The starting design was a nanobody modelled against a DUF4258 domain-containing protein from Actinomycetota, with its CDR3 lying across the target's strands and neighbouring framework residues resting against a helix. All structures and binding effects here were computed rather than measured, so they may be mistaken.

Target: MDDKRLSGYPDGGVVIAESARKHGVSDEDMVHAARHAIAEVGQGDRVLLIGAGLDGSLLEVVVLDPDTDPVIIHAMALRPKFYAYLPWGR

Starting nanobody: EVQLVESGGGLVQPGGSLRLSCTASGMDDDPDVMGWYRQAPGNQRELAATISSNGRPNYADSVKGRFTISRDKNTVYLQMNSLKPEDTAVYYCHLFLIDDDGSPDPYWGQGTQVTVSS

Computed backbone of the complex, before any changes:
Amino acid sequence: MDDKRLSGYPDGGVVIAESARKHGVSDEDMVHAARHAIAEVGQGDRVLLIGAGLDGSLLEVVVLDPDTDPVIIHAMALRPKFYAYLPWGR
Amino acid sequence: EVQLVESGGGLVQPGGSLRLSCTASGMDDDPDVMGWYRQAPGNQRELAATISSNGRPNYADSVKGRFTISRDKNTVYLQMNSLKPEDTAVYYCHLFLIDDDGSPDPYWGQGTQVTVSS
């Protein structure tokens, strides 16, 4: 188990910033996508997680401080510019 | 506008070496992580190596011990030694920026071909 990402965090261990809600993604959808991410790209103290919301549509979710006090700061429908990160055989 | 300029690809025999370089420009803020992804025909693009602004590298298991990434500010280098036919791929310089609103933006070079063949 190498998933130190959001999938290993206990319930209520993630904070959602108002910036994450700007695109209309529900709190439940963004948390589900981050906990079941199929791809991740790190940058310093932040990570991009790509995963499905509850309806199966792909979301891009950005988490600040993913290994300590995670905060979701961005969430929206996955844009085509991120398709290169998707695993083809999943 | 963000630009990534790559160089250093080519054709080499197994066991040979190549050195890739990439210079990034046009960013408002310096990227923290830069690196290289690679894509062989018919395969998914995969991480090869990254390096943070403080010099901390990260490598795919398939290249550990053979590839060395290094960085001088916004120029990143990938020294590829002991090359194998399975290293044949297009290598893409990559950086990833997150703006003040938390919005992520990936940036890719146009790719440089590395071919390892006897």
């Amino acid at each position: 188990m190498d998933d130190k990402r959001l999938s290993g965090y206990p319930d209520g261990g993630v904070v959602i910033a108002e910036s994450a809600r700007k695109h209309g993604v529900s709190d439940e959808d963004m948390v589900h996508a981050a906990r079941h991410a199929i791809a991740e790209v790190g940058q310093g103290d932040r990570v991009l997680l790509i995963g499905a919301g509850l309806d199966g549509s792909l979301l891009e979710v950005v988490v600040l401080d993913p290994d300590t006090d995670p905060v979701i700061i961005h969430a929206m429908a996955l844009r085509p510019k991120f398709y290169a990160y998707l695993p083809w055989g999943r | 506008e963000v630009q990534l300029v790559e160089s250093g690809g080519g054709l080499v025999q197994p066991g040979g070496s190549l050195r890739l370089s990439c210079t990034a420009s046009g960013m408002d803020d310096d990227p923290d992580v830069m690196g290289w992804y690679r894509q062989a025909p018919g395969n998914q693009r995969e991480l090869a190596a990254t390096i943070s602004s403080n010099g901390r590298p990260n490598y795919a298991d398939s290249v550990k011990g053979r590839f060395t990434i290094s960085r001088d500010k916004n120029t990143v280098y990938l020294q590829m030694n002991s090359l194998k036919p399975e290293d044949t791929a297009v290598y893409y310089c990559h950086l990833f920026l997150i703006d003040d609103d938390g919005s992520p933006d990936p940036y890719w070079g146009q790719g440089t071909q590395v071919t390892v063949s006897s």

Numbering runs sequentially along each chain, with no antibody scheme. In CDR3, the binder's F96, I98 and P104 covered a largely hydrophobic patch including target V41, L48, V62 and F82. Binder Y37, H94, P106 and W108 gathered around target Y85, while binder D101 and D105 formed salt bridges with target K22 and K81, respectively.

The first design combined H94→Y, F96→M and S103→Y. H94 had hydrogen-bonded to target Y85, F96 had contacted target V41, Q43, L48 and F82, and S103 had only grazed target H74 and R79. The calculation strongly disfavored the set. No reliable binding mode emerged. Altering two central residues together may have been too disruptive, but no single substitution could be blamed.

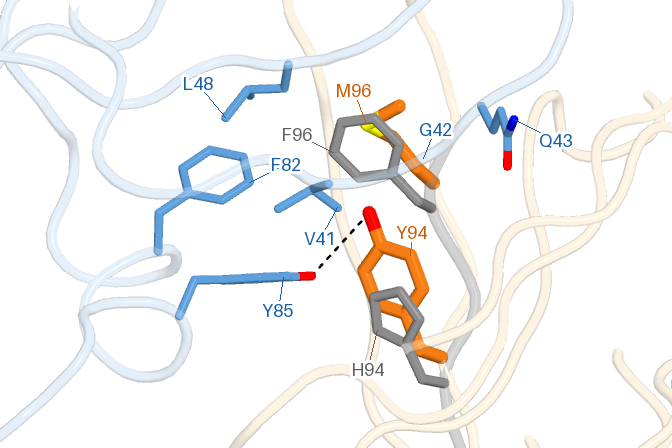
F96→M and H94→Y near target V41, L48, F82 and Y85, with old side chains in gray, new ones in orange and target residues in blue. In every panel, a dashed line is a polar contact in that particular model; the text counts only contacts that most of the models share.

Again from the starting sequence came S52→H, L97→S and S103→E. S52, in CDR2, had no consistent partner, L97 brushed target Q43, and S103 lay at the fringe of target H74 and R79. Predicted affinity was higher, and this became the current lead. H52 settled against target G42 and Q43 and hydrogen-bonded to the Q43 backbone, E103 made a salt bridge with target R79, and S97 had no lasting contact. The longer side chains at 52 and 103 plausibly outweighed the losses, which included the salt bridge to target K22, though their shares could not be separated.

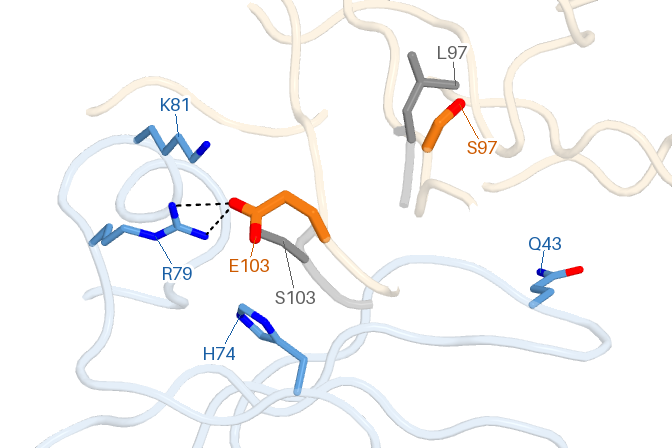
S103→E and L97→S with target Q43, H74, R79 and K81.

G102→S replaced a CDR3 glycine that skimmed target V62, I73 and H74. This was predicted to be very harmful. The serine did contact target I73, but binder H52 lost its hydrogen bond and binder I98 lost target V47. Glycine allows backbone angles that other residues resist, so the loop may have needed it to hold its shape.

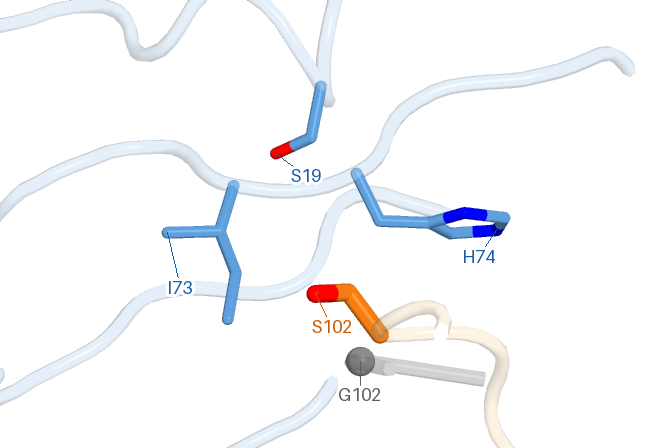
G102→S beside target S19, I73 and H74.

Another design brought together N54→D, F96→P and G102→P. N54 had been in marginal contact with target Q43, F96 sat against target V41 and L48, and G102 lay lightly over the strands. It was a much poorer predicted binder, with no dependable placement on the target. Proline restricts the backbone and removes its amide hydrogen, so either proline could have distorted CDR3, and the one at 96 also gave up an aromatic ring.

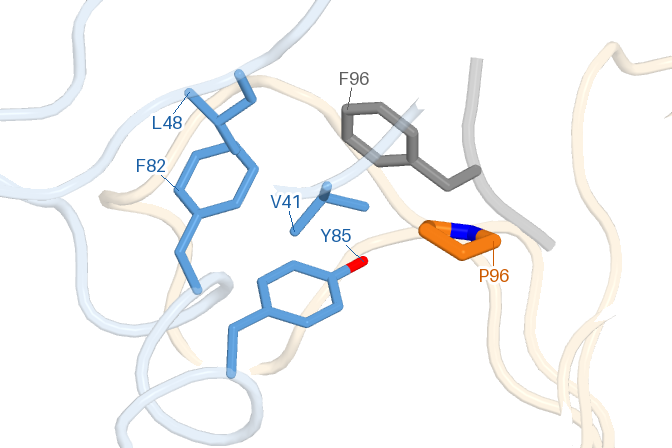
F96→P, overlaid on the earlier design's pose, with target V41, L48, F82 and Y85.

F96→Y added just a hydroxyl to the ring resting on target V41 and L48. Predicted affinity was far lower, and the complex could no longer be modelled with confidence. The likely problem was a polar group pushed into a snug, oily site without a hydrogen-bond partner.

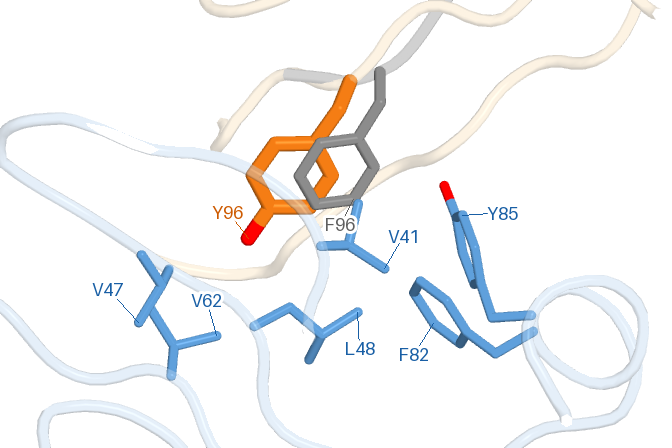
F96→Y among target V41, V47, L48, V62, F82 and Y85.

R56→Y was paired with I98→R. R56, in CDR2, had only brushed target Q43, whereas I98 lay against target R46, V47 and V62. The pair was expected to hurt badly, and it gave no trustworthy pose. Arginine at 98 would have put a positive charge beside two valines and another arginine, which is a reasonable suspect, although the tyrosine may have contributed.

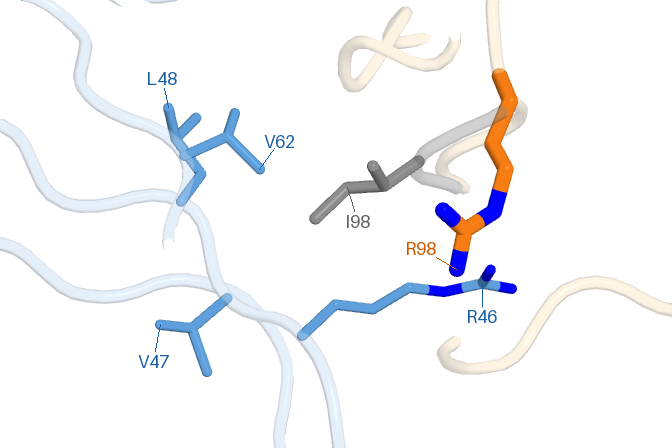
I98→R, superimposed on the earlier design's pose, with target R46, V47, L48 and V62.

E103→Y and P104→L changed adjacent CDR3 residues, the glutamate paired with target R79 and the proline nestled among target L48, V62, H74 and F82. The calculation disfavored this design. The binder shifted, with Y103 hydrogen-bonding to target H23 and touching H74, while L104 retained only target L48 and V62. Leucine is hydrophobic too, so any cost at 104 probably came from losing proline's compact, rigid ring.

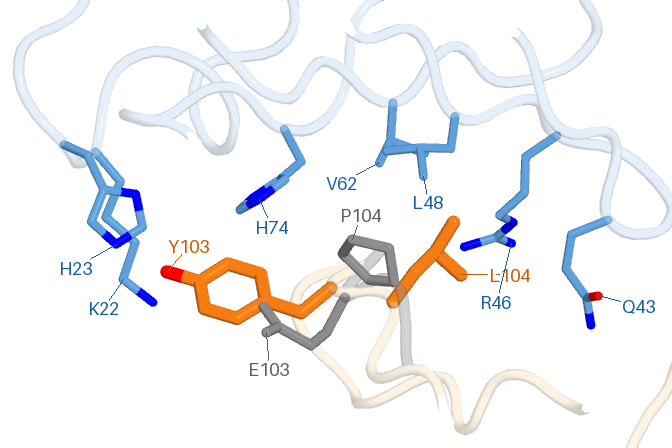
P104→L and E103→Y with target H23, L48, V62 and H74.

I98→M, G102→K and P106→L came next. I98 had contacted target R46, V47 and V62, G102 had hardly reached the target, and P106 had rested on target K81, F82 and Y85. Together they were predicted to be highly harmful. Yet M98 kept its neighbours and added target L48 and a backbone hydrogen bond to R46, and L106 kept the proline's partners. K102 found no stable contact, and binder P104 came away from target L48 and F82. Given the serine result, losing the glycine was a plausible cause.

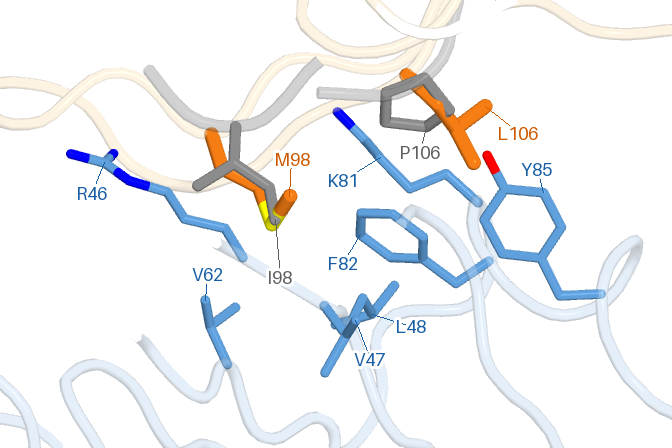
I98→M and P106→L with target R46, V47, L48, V62, K81, F82 and Y85.

H52→T with P104→K replaced the histidine at target G42 and Q43 and the proline on the hydrophobic patch. Predicted affinity fell steeply. T52 still touched both residues, without the hydrogen bond, but K104 held no steady contact, the pose moved, and binder H94 lost target Y85. A charged lysine was probably a poor match for the surface the proline had covered.

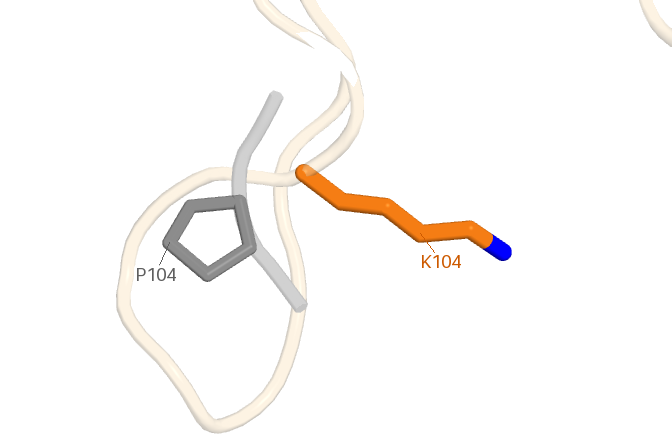
P104→K, with the old binder laid onto the new pose and no target residue close enough to be drawn.

H52→Y put a larger ring where histidine had met target G42 and Q43 and bonded to the Q43 backbone. The result was a far poorer predicted binder. Tyrosine kept both neighbours but not the hydrogen bond. That loss may have mattered, as may the extra bulk against a tight loop, but the contacts did not fully explain so large a drop.

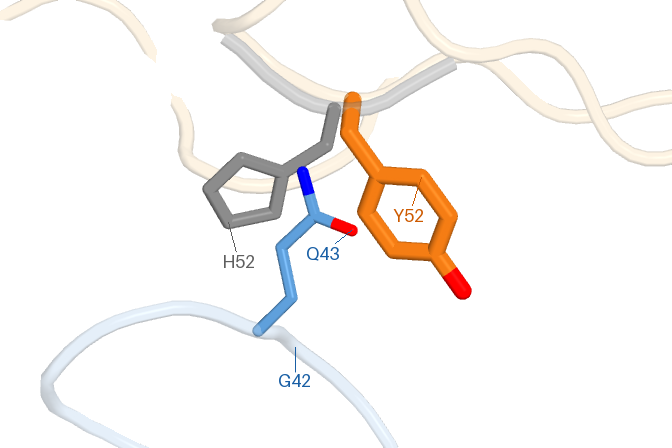
H52→Y next to target G42 and Q43.

D99→Y changed a CDR3 aspartate that had no regular target partner. The calculation favored it, and it became the current lead. The tyrosine itself only grazed target R46. Elsewhere, binder T50 gained a hydrogen bond to target Q43 as H52 lost its own, and binder V33 and Q44 regained target Q43 and P87, respectively. The benefit may therefore have been indirect, through a small adjustment in how the binder sat.

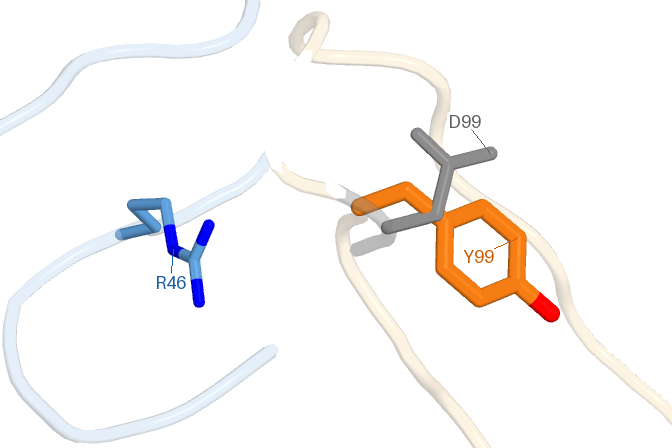
D99→Y near target R46.

Y99→R then swapped that tyrosine, with its light touch on target R46, for a positive charge. Predicted affinity was lower. The arginine found no lasting partner, and the contacts gained by binder V33, Q44 and T50 disappeared, although binder D32 paired with target R46 and the H52 hydrogen bond returned. With aspartate and arginine both behind tyrosine, this position seemed to prefer an uncharged or aromatic residue.

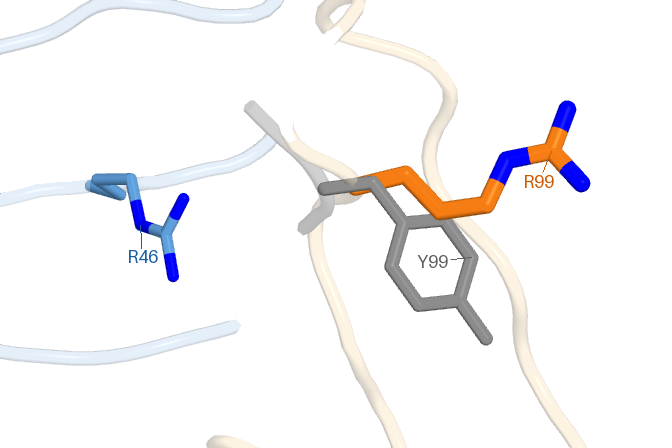
Y99→R near target R46.

P104→W placed the largest side chain where proline fitted among target L48, V62, H74 and F82. This was strongly disfavored by the calculation, which could not settle on a convincing complex. Tryptophan likely overfilled the site and gave up proline's backbone constraint, in keeping with the leucine and lysine designs.

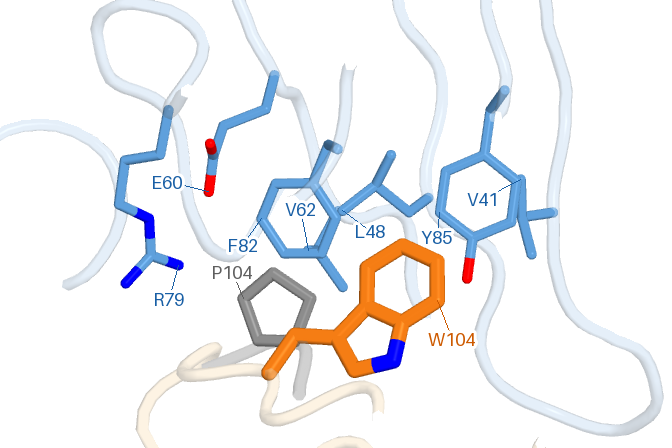
P104→W among target L48, V62, R79, F82 and Y85.

R56→Y was tried with P106→Y. By now the backbone of R56 was hydrogen-bonded to target Q43, and P106 still lay on target K81, F82 and Y85. The combination was expected to hurt greatly. Y56 kept the backbone bond, and Y106 kept the proline's neighbours while adding a hydrogen bond to the K81 backbone, so the contacts offered no explanation. Both designs containing Y56 had fared badly, but neither tested it alone.

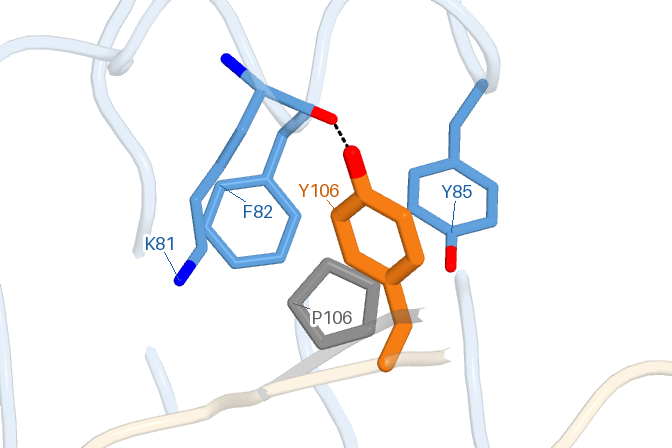
P106→Y with target K81, F82 and Y85.

V33→L, in CDR1, was combined with H52→T, both original residues having leaned on target Q43. The pair was predicted to be harmless but no real help, so the current lead stayed. L33 reached target G42 as well as Q43, T52 kept Q43, and binder D105 regained its salt bridge with target K81. This edge apparently tolerated modest changes in size, which pointed toward K104 as the main trouble in the earlier threonine design.

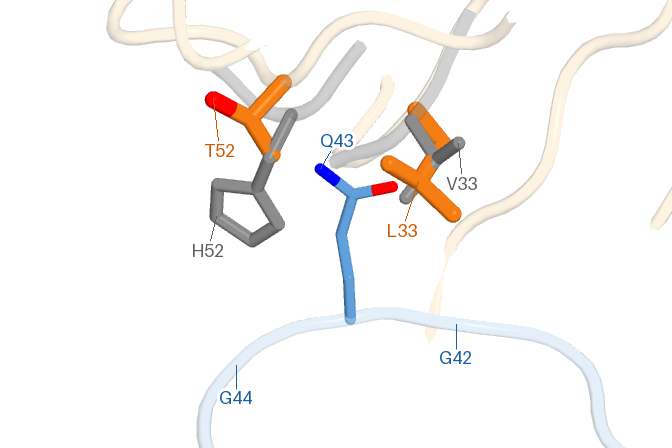
V33→L and H52→T beside target G42, Q43 and G44.

E103→I and P106→V replaced the glutamate paired with target R79 and the proline on target K81, F82 and Y85. This was a better predicted binder and became the current lead. I103 only skimmed target K22, H74 and R79, while V106 kept the proline's partners. The R79 salt bridge was gone, but the backbone of binder P104 hydrogen-bonded to that arginine, and binder D32 and D105 paired with target R46 and K81, respectively. The two β-branched residues may have seated the loop better, though neither could be credited alone.

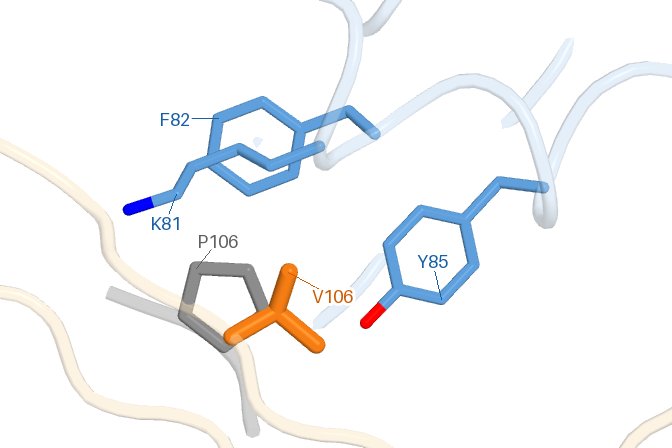
P106→V with target K81, F82 and Y85.

That design was the best overall, with a confidently modelled interface and far higher predicted affinity than the start. It carried S52→H, L97→S, D99→Y, S103→I (by way of glutamate) and P106→V.

Final nanobody: EVQLVESGGGLVQPGGSLRLSCTASGMDDDPDVMGWYRQAPGNQRELAATIHSNGRPNYADSVKGRFTISRDKNTVYLQMNSLKPEDTAVYYCHLFSIYDDGIPDVYWGQGTQVTVSS

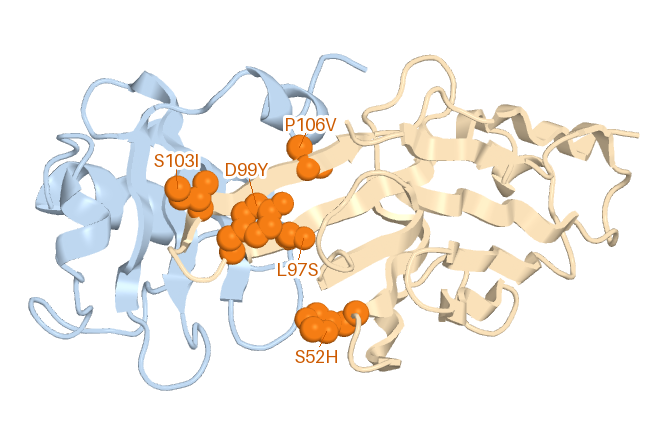
The whole final complex, with the target in pale blue, the binder in pale orange and side chains that differ from the start as orange spheres.

For this target, the predictions favored a closely fitted hydrophobic CDR3 core: phenylalanine at binder position 96 against target V41 and L48, isoleucine at 98 against V47 and V62, glycine at 102, and proline at 104 against L48, V62, H74 and F82. Around target Y85, the best design kept H94, Y37 and W108 and placed a compact valine at 106. At the rim, binder D32 and D105 complemented target R46 and K81, binder T50 and the R56 backbone hydrogen-bonded to target Q43, and histidine or threonine served at 52. Tyrosine was preferred to either charge at 99, and 103 did not need a salt bridge.

The clearest things to avoid, by these predictions, were a hydroxyl on the ring at 96, even a small side chain at 102, tryptophan at 104 and tyrosine at 52. Positive charges at 98 or 104 also looked unfavorable, though they were tested only in combinations.